Side-chain swaps in a nanobody against a DUF6985 domain-containing protein

The target, a DUF6985 domain-containing protein from Gammaproteobacteria: MDVADNIIEQLEKVGNDLEGEVIFPVLGNNVLLTLGLSGTGVVEPAHKESINWLHNNIKNLFPIIEKAVFNYYISVLPDYHLGLEEYAEELMPKIHDPEQVWNHVIDPGVFIFPEEEGGETHIEFECTFDVEHGLRVIFKNGKLIKVGLE

The starting nanobody (VHH): QVQLVESGGGLVQAGGSLRLSCAVSGRTVGIYAMGWFRQAPGKEREFVATIRLLRDRTLYADSVKGRFTISRDTAKNMVFLQMNSLKIEDTALYYCAVELVTSSSNGRPFENVDYWGQGTQVTVSS

The site is largely acidic. Target Glu124, Glu126 and Glu132 lie along a strand and loop that also carry Thr128, Val131 and His133, and the binder meets this stretch mainly with CDR2 and with Val101 of CDR3. In CDR1, Arg27 and Val29 rest against target Tyr87, and Arg27 pairs with target Glu90. Numbering is sequential along each chain and follows no antibody scheme. All structures and binding effects here are computed, and none is measured.

The first mutant takes Leu54 to Phe in CDR2. The leucine lies against target Glu126 and His133, with a backbone hydrogen bond to Val131. With the swap in place, the binder is predicted to bind better, and this becomes the current lead. Phe54 keeps those contacts and adds target Glu124, although binder Tyr32 and Arg108 lose contacts with target Glu126 and Glu21, respectively. The ring probably covers this surface more fully than leucine can.

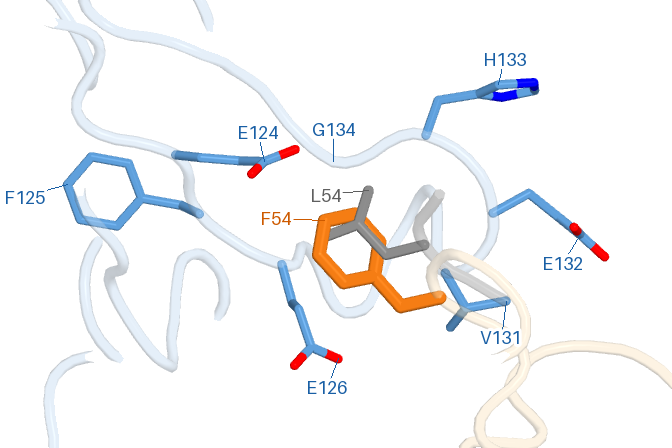
Leu54 to Phe near target Glu124, Glu126, Val131 and His133, with the old side chain gray, the new one orange and target residues blue. Only one of the repeated predictions is pictured each time, with dashes for its possible hydrogen bonds; the text goes by what most predictions agree on, which may be fewer bonds.

Next is Ser104 to Arg in CDR3, where the serine has no lasting contact with the target. The prediction flags an affinity gain, and the swap is carried forward. Arg104 lies against target Ile106 and forms a salt bridge with Asp107. Its length and positive charge likely let it use a loop that serine cannot reach.

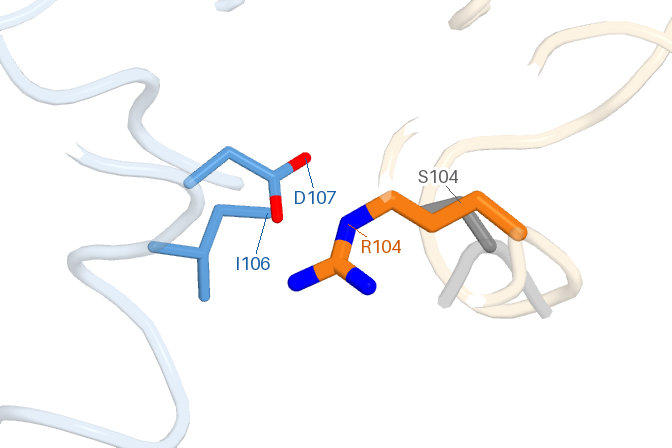
Ser104 to Arg beside target Ile106 and Asp107.

Tyr32 to Lys in CDR1 comes with Arg57 to Tyr in CDR2. Tyr32 only grazes target Asp107 and Glu126, while Arg57 pairs with target Glu19 and leans on target Leu32. The modelled grip stays about as it was, so the current lead stands. Lys32 gains a salt bridge to target Asp107, but Arg104 loses its own, along with its Ile106 contact, and Tyr57 finds no steady partner. The gains and losses may simply cancel.

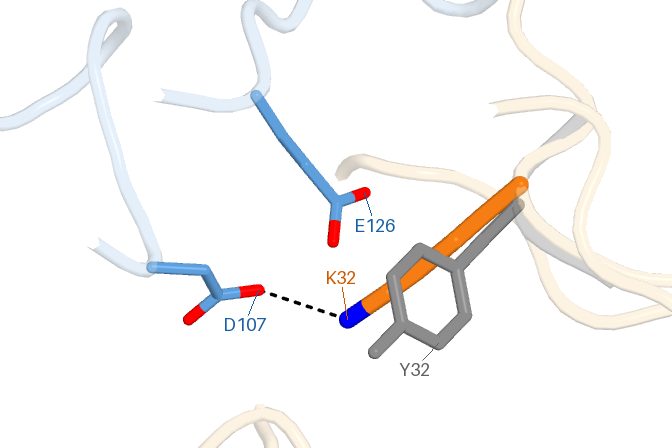
Tyr32 to Lys with target Asp107 and Glu126.

Another mutant combines Arg55 to Asp in CDR2 with Arg104 to His. Arg55 bridges to target Glu124 and Glu150, though it sits near the like charge of target Arg136, and Arg104 holds target Ile106 and Asp107. Predicted binding deteriorates sharply. The binder can no longer be placed reliably, so there are no new contacts to read. Removing two positive charges and adding a negative one probably suits this acidic site badly, but neither swap can be singled out.

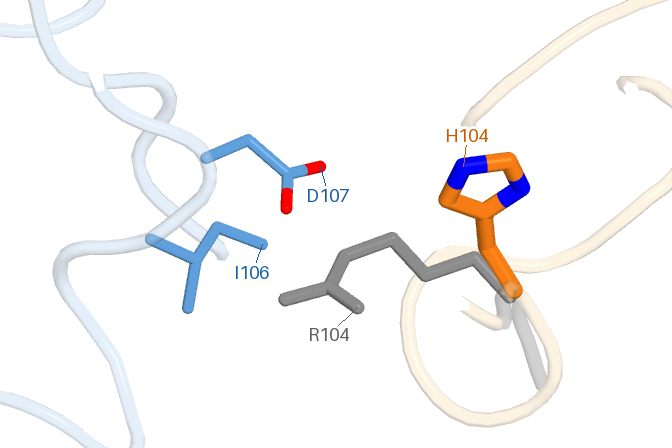
Arg104 to His, with the mutant overlaid on the earlier design's pose, near target Ile106 and Asp107.

Val29 to Trp is paired with Phe54 to Trp. The valine touches target Tyr87, and the phenylalanine touches target Glu126 and His133. With both swaps in place, the binder is expected to bind far worse. Trp29 adds target Leu84 and Trp54 adds target Phe125 and Gly134. Elsewhere, framework Arg72 loses its salt bridge to target Glu132, Arg104 loses its bridge to Asp107, and Val101 leaves target Val131. One or both bulky rings may be pushing the binder out of position.

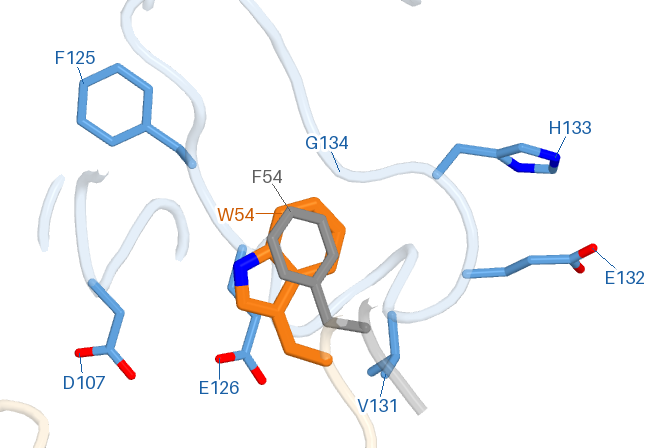
Phe54 to Trp among target Phe125, Glu126, His133 and Gly134.

The next pair is Tyr32 to Leu and, in CDR2, Arg52 to Lys. Tyr32 brushes target Asp107 and Glu126, and Arg52 forms a salt bridge with that same glutamate. Computed affinity shows little change, and neither swap is kept. Lys52 preserves the bridge, while the new leucine only skims target Glu126. This suggests that either positive side chain can serve at position 52.

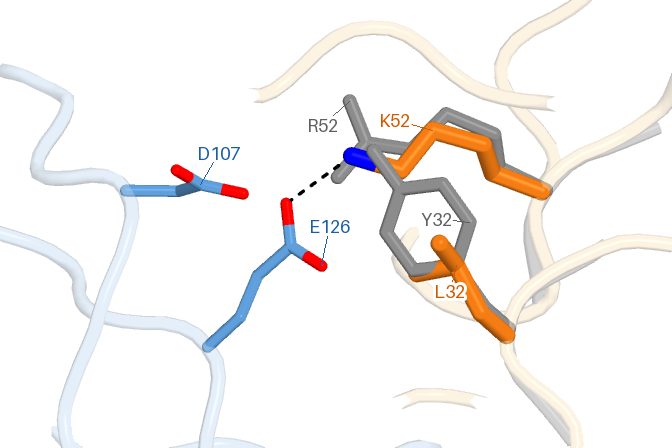
Arg52 to Lys and Tyr32 to Leu beside target Asp107 and Glu126.

Arg52 to Tyr with Arg104 to Thr changes the residues that engage target Glu126 and the Ile106 and Asp107 loop. The predicted grip is greatly loosened. Neither replacement keeps a steady contact, and binder Thr102 comes off target Glu90. Losing two salt bridges is the likely cause, though their shares cannot be separated.

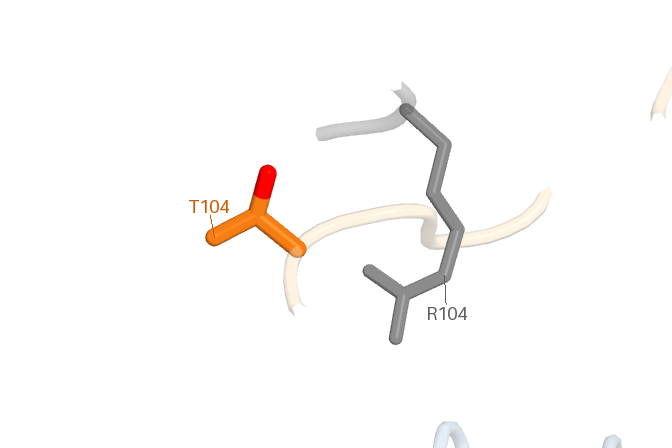
Arg104 to Thr, with the old binder overlaid on the new pose and no target residue near enough to draw.

Val29 to Leu comes with Arg52 to Val, altering the binder's contacts with target Tyr87 and Glu126. Modelled binding falls off steeply. Leu29 touches target Leu84 as well as Tyr87, while the short, neutral Val52 has no stable partner. The missing salt bridge, the extra bulk at position 29, or both could be responsible.

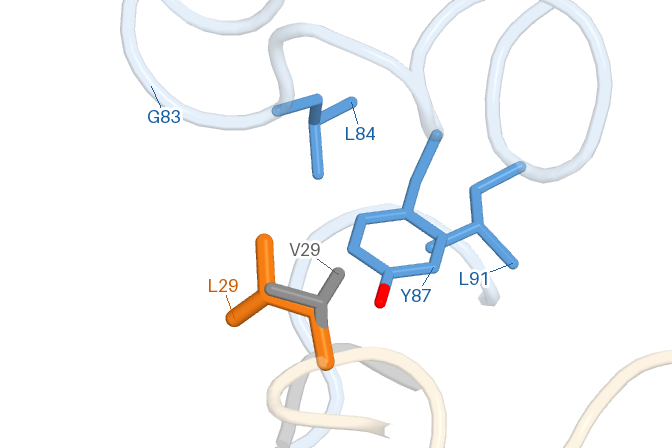
Val29 to Leu near target Leu84, Tyr87 and Leu91.

Within CDR2, Phe54 to Tyr is combined with Arg57 to His. Phe54 rests on target Glu126 and His133, and Arg57 reaches target Glu19 and Leu32. This mutant is predicted to bind about as well as the current lead, which stays. Tyr54 keeps the packing and makes the backbone hydrogen bond to target Val131, while His57 falls out of contact. Position 54 seems to tolerate a hydroxyl, and the Arg57 contacts again look dispensable.

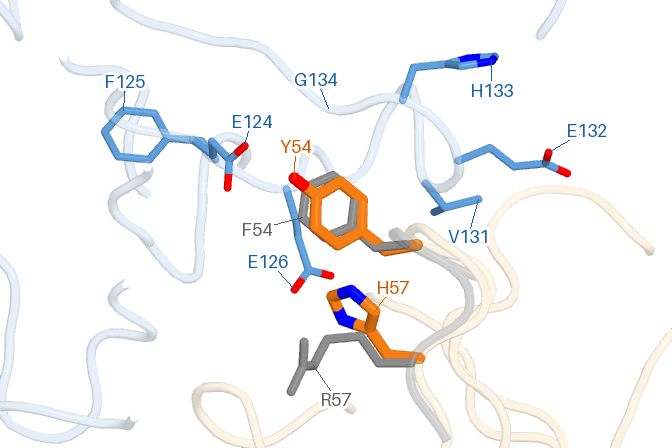
Phe54 to Tyr and Arg57 to His, with target Glu126, Val131 and His133.

Arg57 to Trp and Arg104 to Val replace the arginines that pair with target Glu19 and Asp107. The prediction points to an affinity loss. Trp57 makes no lasting contact and Val104 only grazes target Asp107, although binder Arg108 gains a hydrogen bond to target Asn30. Since other mutants give up Arg57 at little apparent cost, position 104 is the likelier cause.

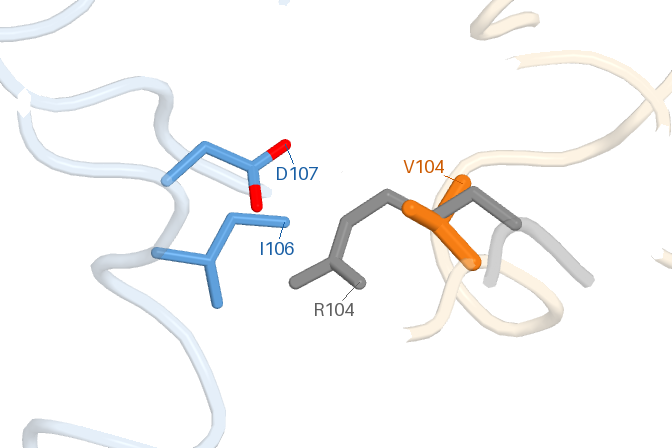
Arg104 to Val beside target Ile106 and Asp107.

Val29 to Phe is a single swap at the CDR1 contact with target Tyr87. The computed grip becomes much looser. Phe29 reaches target Leu84 as well as Tyr87, but binder Val101 loses target Val131. Trp, Leu and Phe all add Leu84 here, and all appear in mutants that fare much worse, so a larger residue may act as a wedge. Only phenylalanine is tested alone.

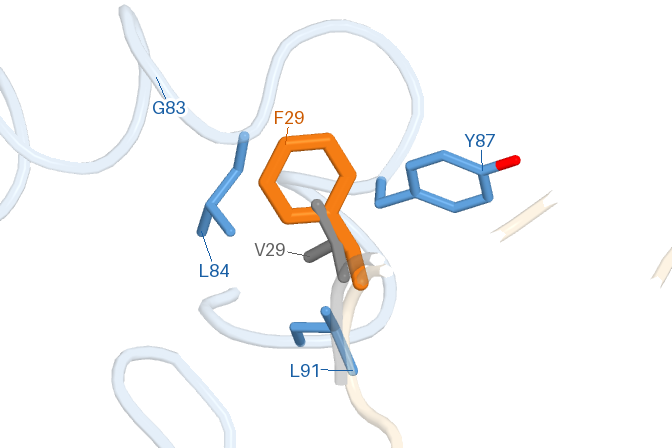
Val29 to Phe among target Gly83, Leu84, Tyr87 and Leu91.

Tyr32 to Asn is joined by Leu53 to Phe in CDR2. The tyrosine skims target Asp107 and Glu126, and the leucine sits against target Val131. Predicted binding improves, and both swaps enter the current lead. Asn32 now rests on target Val131, Phe53 lightly touches Val131 and Glu132, and binder Arg104 gains a salt bridge to target Glu126. A smaller residue at position 32 may let the loops settle closer, but the credit belongs to the pair.

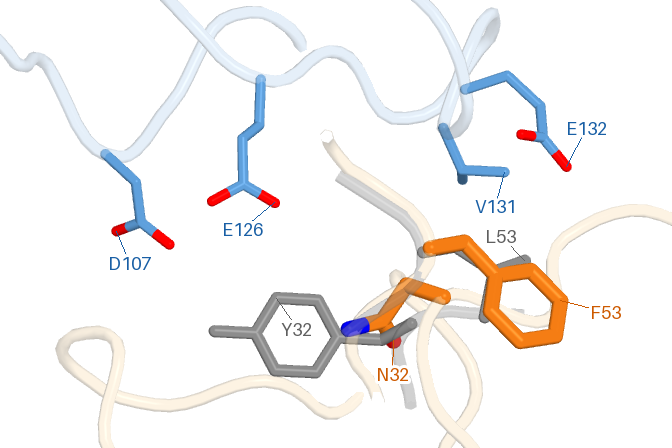
Leu53 to Phe and Tyr32 to Asn near target Glu126, Val131 and Glu132.

Glu99 to Thr and Phe110 to Leu change two CDR3 residues with no steady hold on the target. With them in place, the binder is expected to bind better, and both are carried forward. Neither new residue engages the target, so direct contacts do not explain the result. Elsewhere, Asn32 gains a hydrogen bond to target Glu126, Phe53 settles on target Glu132, Phe54 reaches target Phe125, and Arg55 is no longer close to target Arg136. Against that, Thr102 leaves target Glu90 and Arg104 loses its bridge to target Asp107. The swaps may reshape CDR3, and shedding a negative charge could help near an acidic surface.

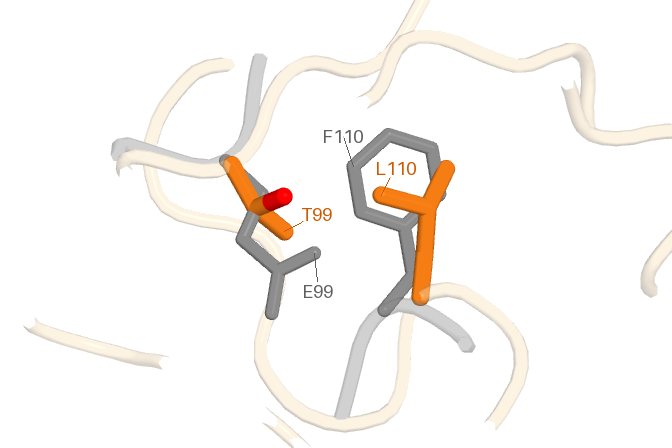
Glu99 to Thr and Phe110 to Leu, with no target residue close enough to show.

Asn32 to Pro is combined with Val101 to Leu. Asn32 bonds to target Glu126 and touches Val131, while Val101 sits against target Thr128 and Val131. The prediction flags a drop in affinity. Pro32 only brushes target Val131, Leu101 has no stable contact, and Phe53 comes off target Glu132. Proline cannot donate the hydrogen bond, and leucine may fit poorly where valine sat, so either could contribute.

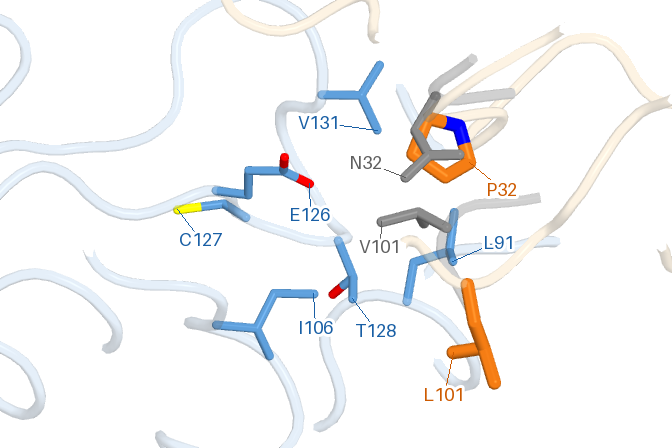
Val101 to Leu and Asn32 to Pro near target Glu126, Thr128 and Val131.

Asn32 to Leu with Val101 to Ile alters the same contacts with target Glu126, Thr128 and Val131. Modelled binding deteriorates. Ile101 keeps the valine's partners and adds target Ile106, and Thr102 bonds to target Glu90, but the leucine loses the hydrogen bond to Glu126. In CDR2, Phe53 leaves target Glu132, Phe54 loses its backbone bond to Val131, and Arg55 is near target Arg136 again. The lost polar contact may be unsettling that loop.

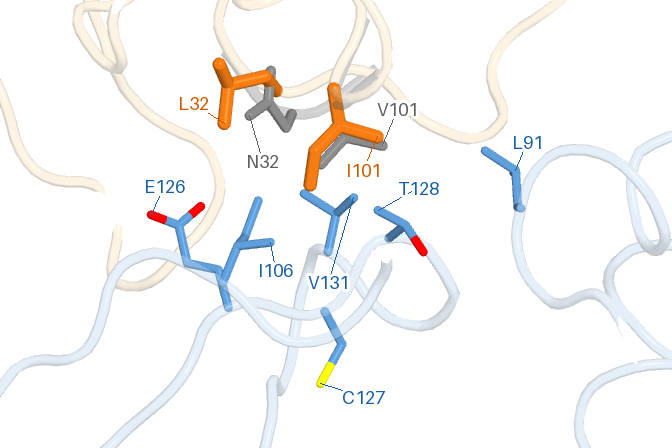
Val101 to Ile and Asn32 to Leu with target Ile106, Glu126, Thr128 and Val131.

Asn32 to Leu alone replaces the amide that meets target Glu126 and Val131. The predicted grip is loosened. The leucine merely grazes Glu126, and the same three CDR2 changes appear with Val101 untouched. This swap is therefore enough to cause a predicted loss, probably because the asparagine's hydrogen bond helps seat the neighbouring loop. The effect of Ile101 by itself remains unknown.

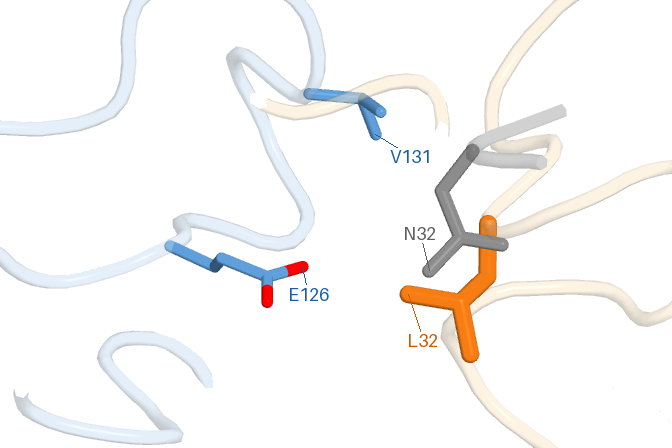
Asn32 to Leu beside target Glu126 and Val131.

The best design overall carries Tyr32 to Asn, Leu53 to Phe, Leu54 to Phe, Glu99 to Thr, Ser104 to Arg and Phe110 to Leu. It is predicted to bind far better than the starting nanobody, with a confidently modelled interface.

Its sequence: QVQLVESGGGLVQAGGSLRLSCAVSGRTVGINAMGWFRQAPGKEREFVATIRFFRDRTLYADSVKGRFTISRDTAKNMVFLQMNSLKIEDTALYYCAVTLVTSRSNGRPLENVDYWGQGTQVTVSS

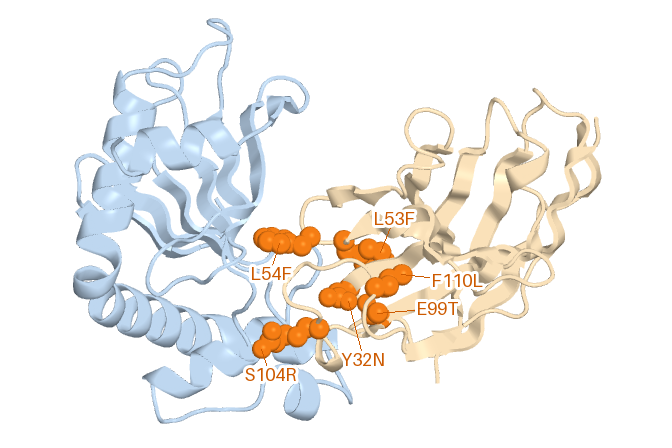
The whole final complex, with the target pale blue, the binder pale orange and the side chains that differ from the start as orange spheres.

The predictions favor a binder that meets this target's acids with positive charge. In the best design, Arg52 pairs with target Asp107 and Glu126, Arg55 with Glu124, Arg72 with Glu132 and Arg27 with Glu90. Lysine appears acceptable at 52, and Arg57 seems replaceable. Arginine is favored at 104, even though its remaining contact is packing against target Ile106.

Around target Val131 and His133, the predictions favor Phe or Tyr at binder position 54 and a small hydrogen-bonding Asn at 32, with valine retained at 101 and, against target Tyr87, at 29. Phe53, Thr99 and Leu110 are supported only as members of pairs. The changes to avoid are extra bulk at 29, leucine in place of Asn32, and loss of positive charge at 52, 55 or 104, though the evidence on losing those charges comes from double swaps. A larger side chain that touches more of the target is not favored when it displaces contacts elsewhere.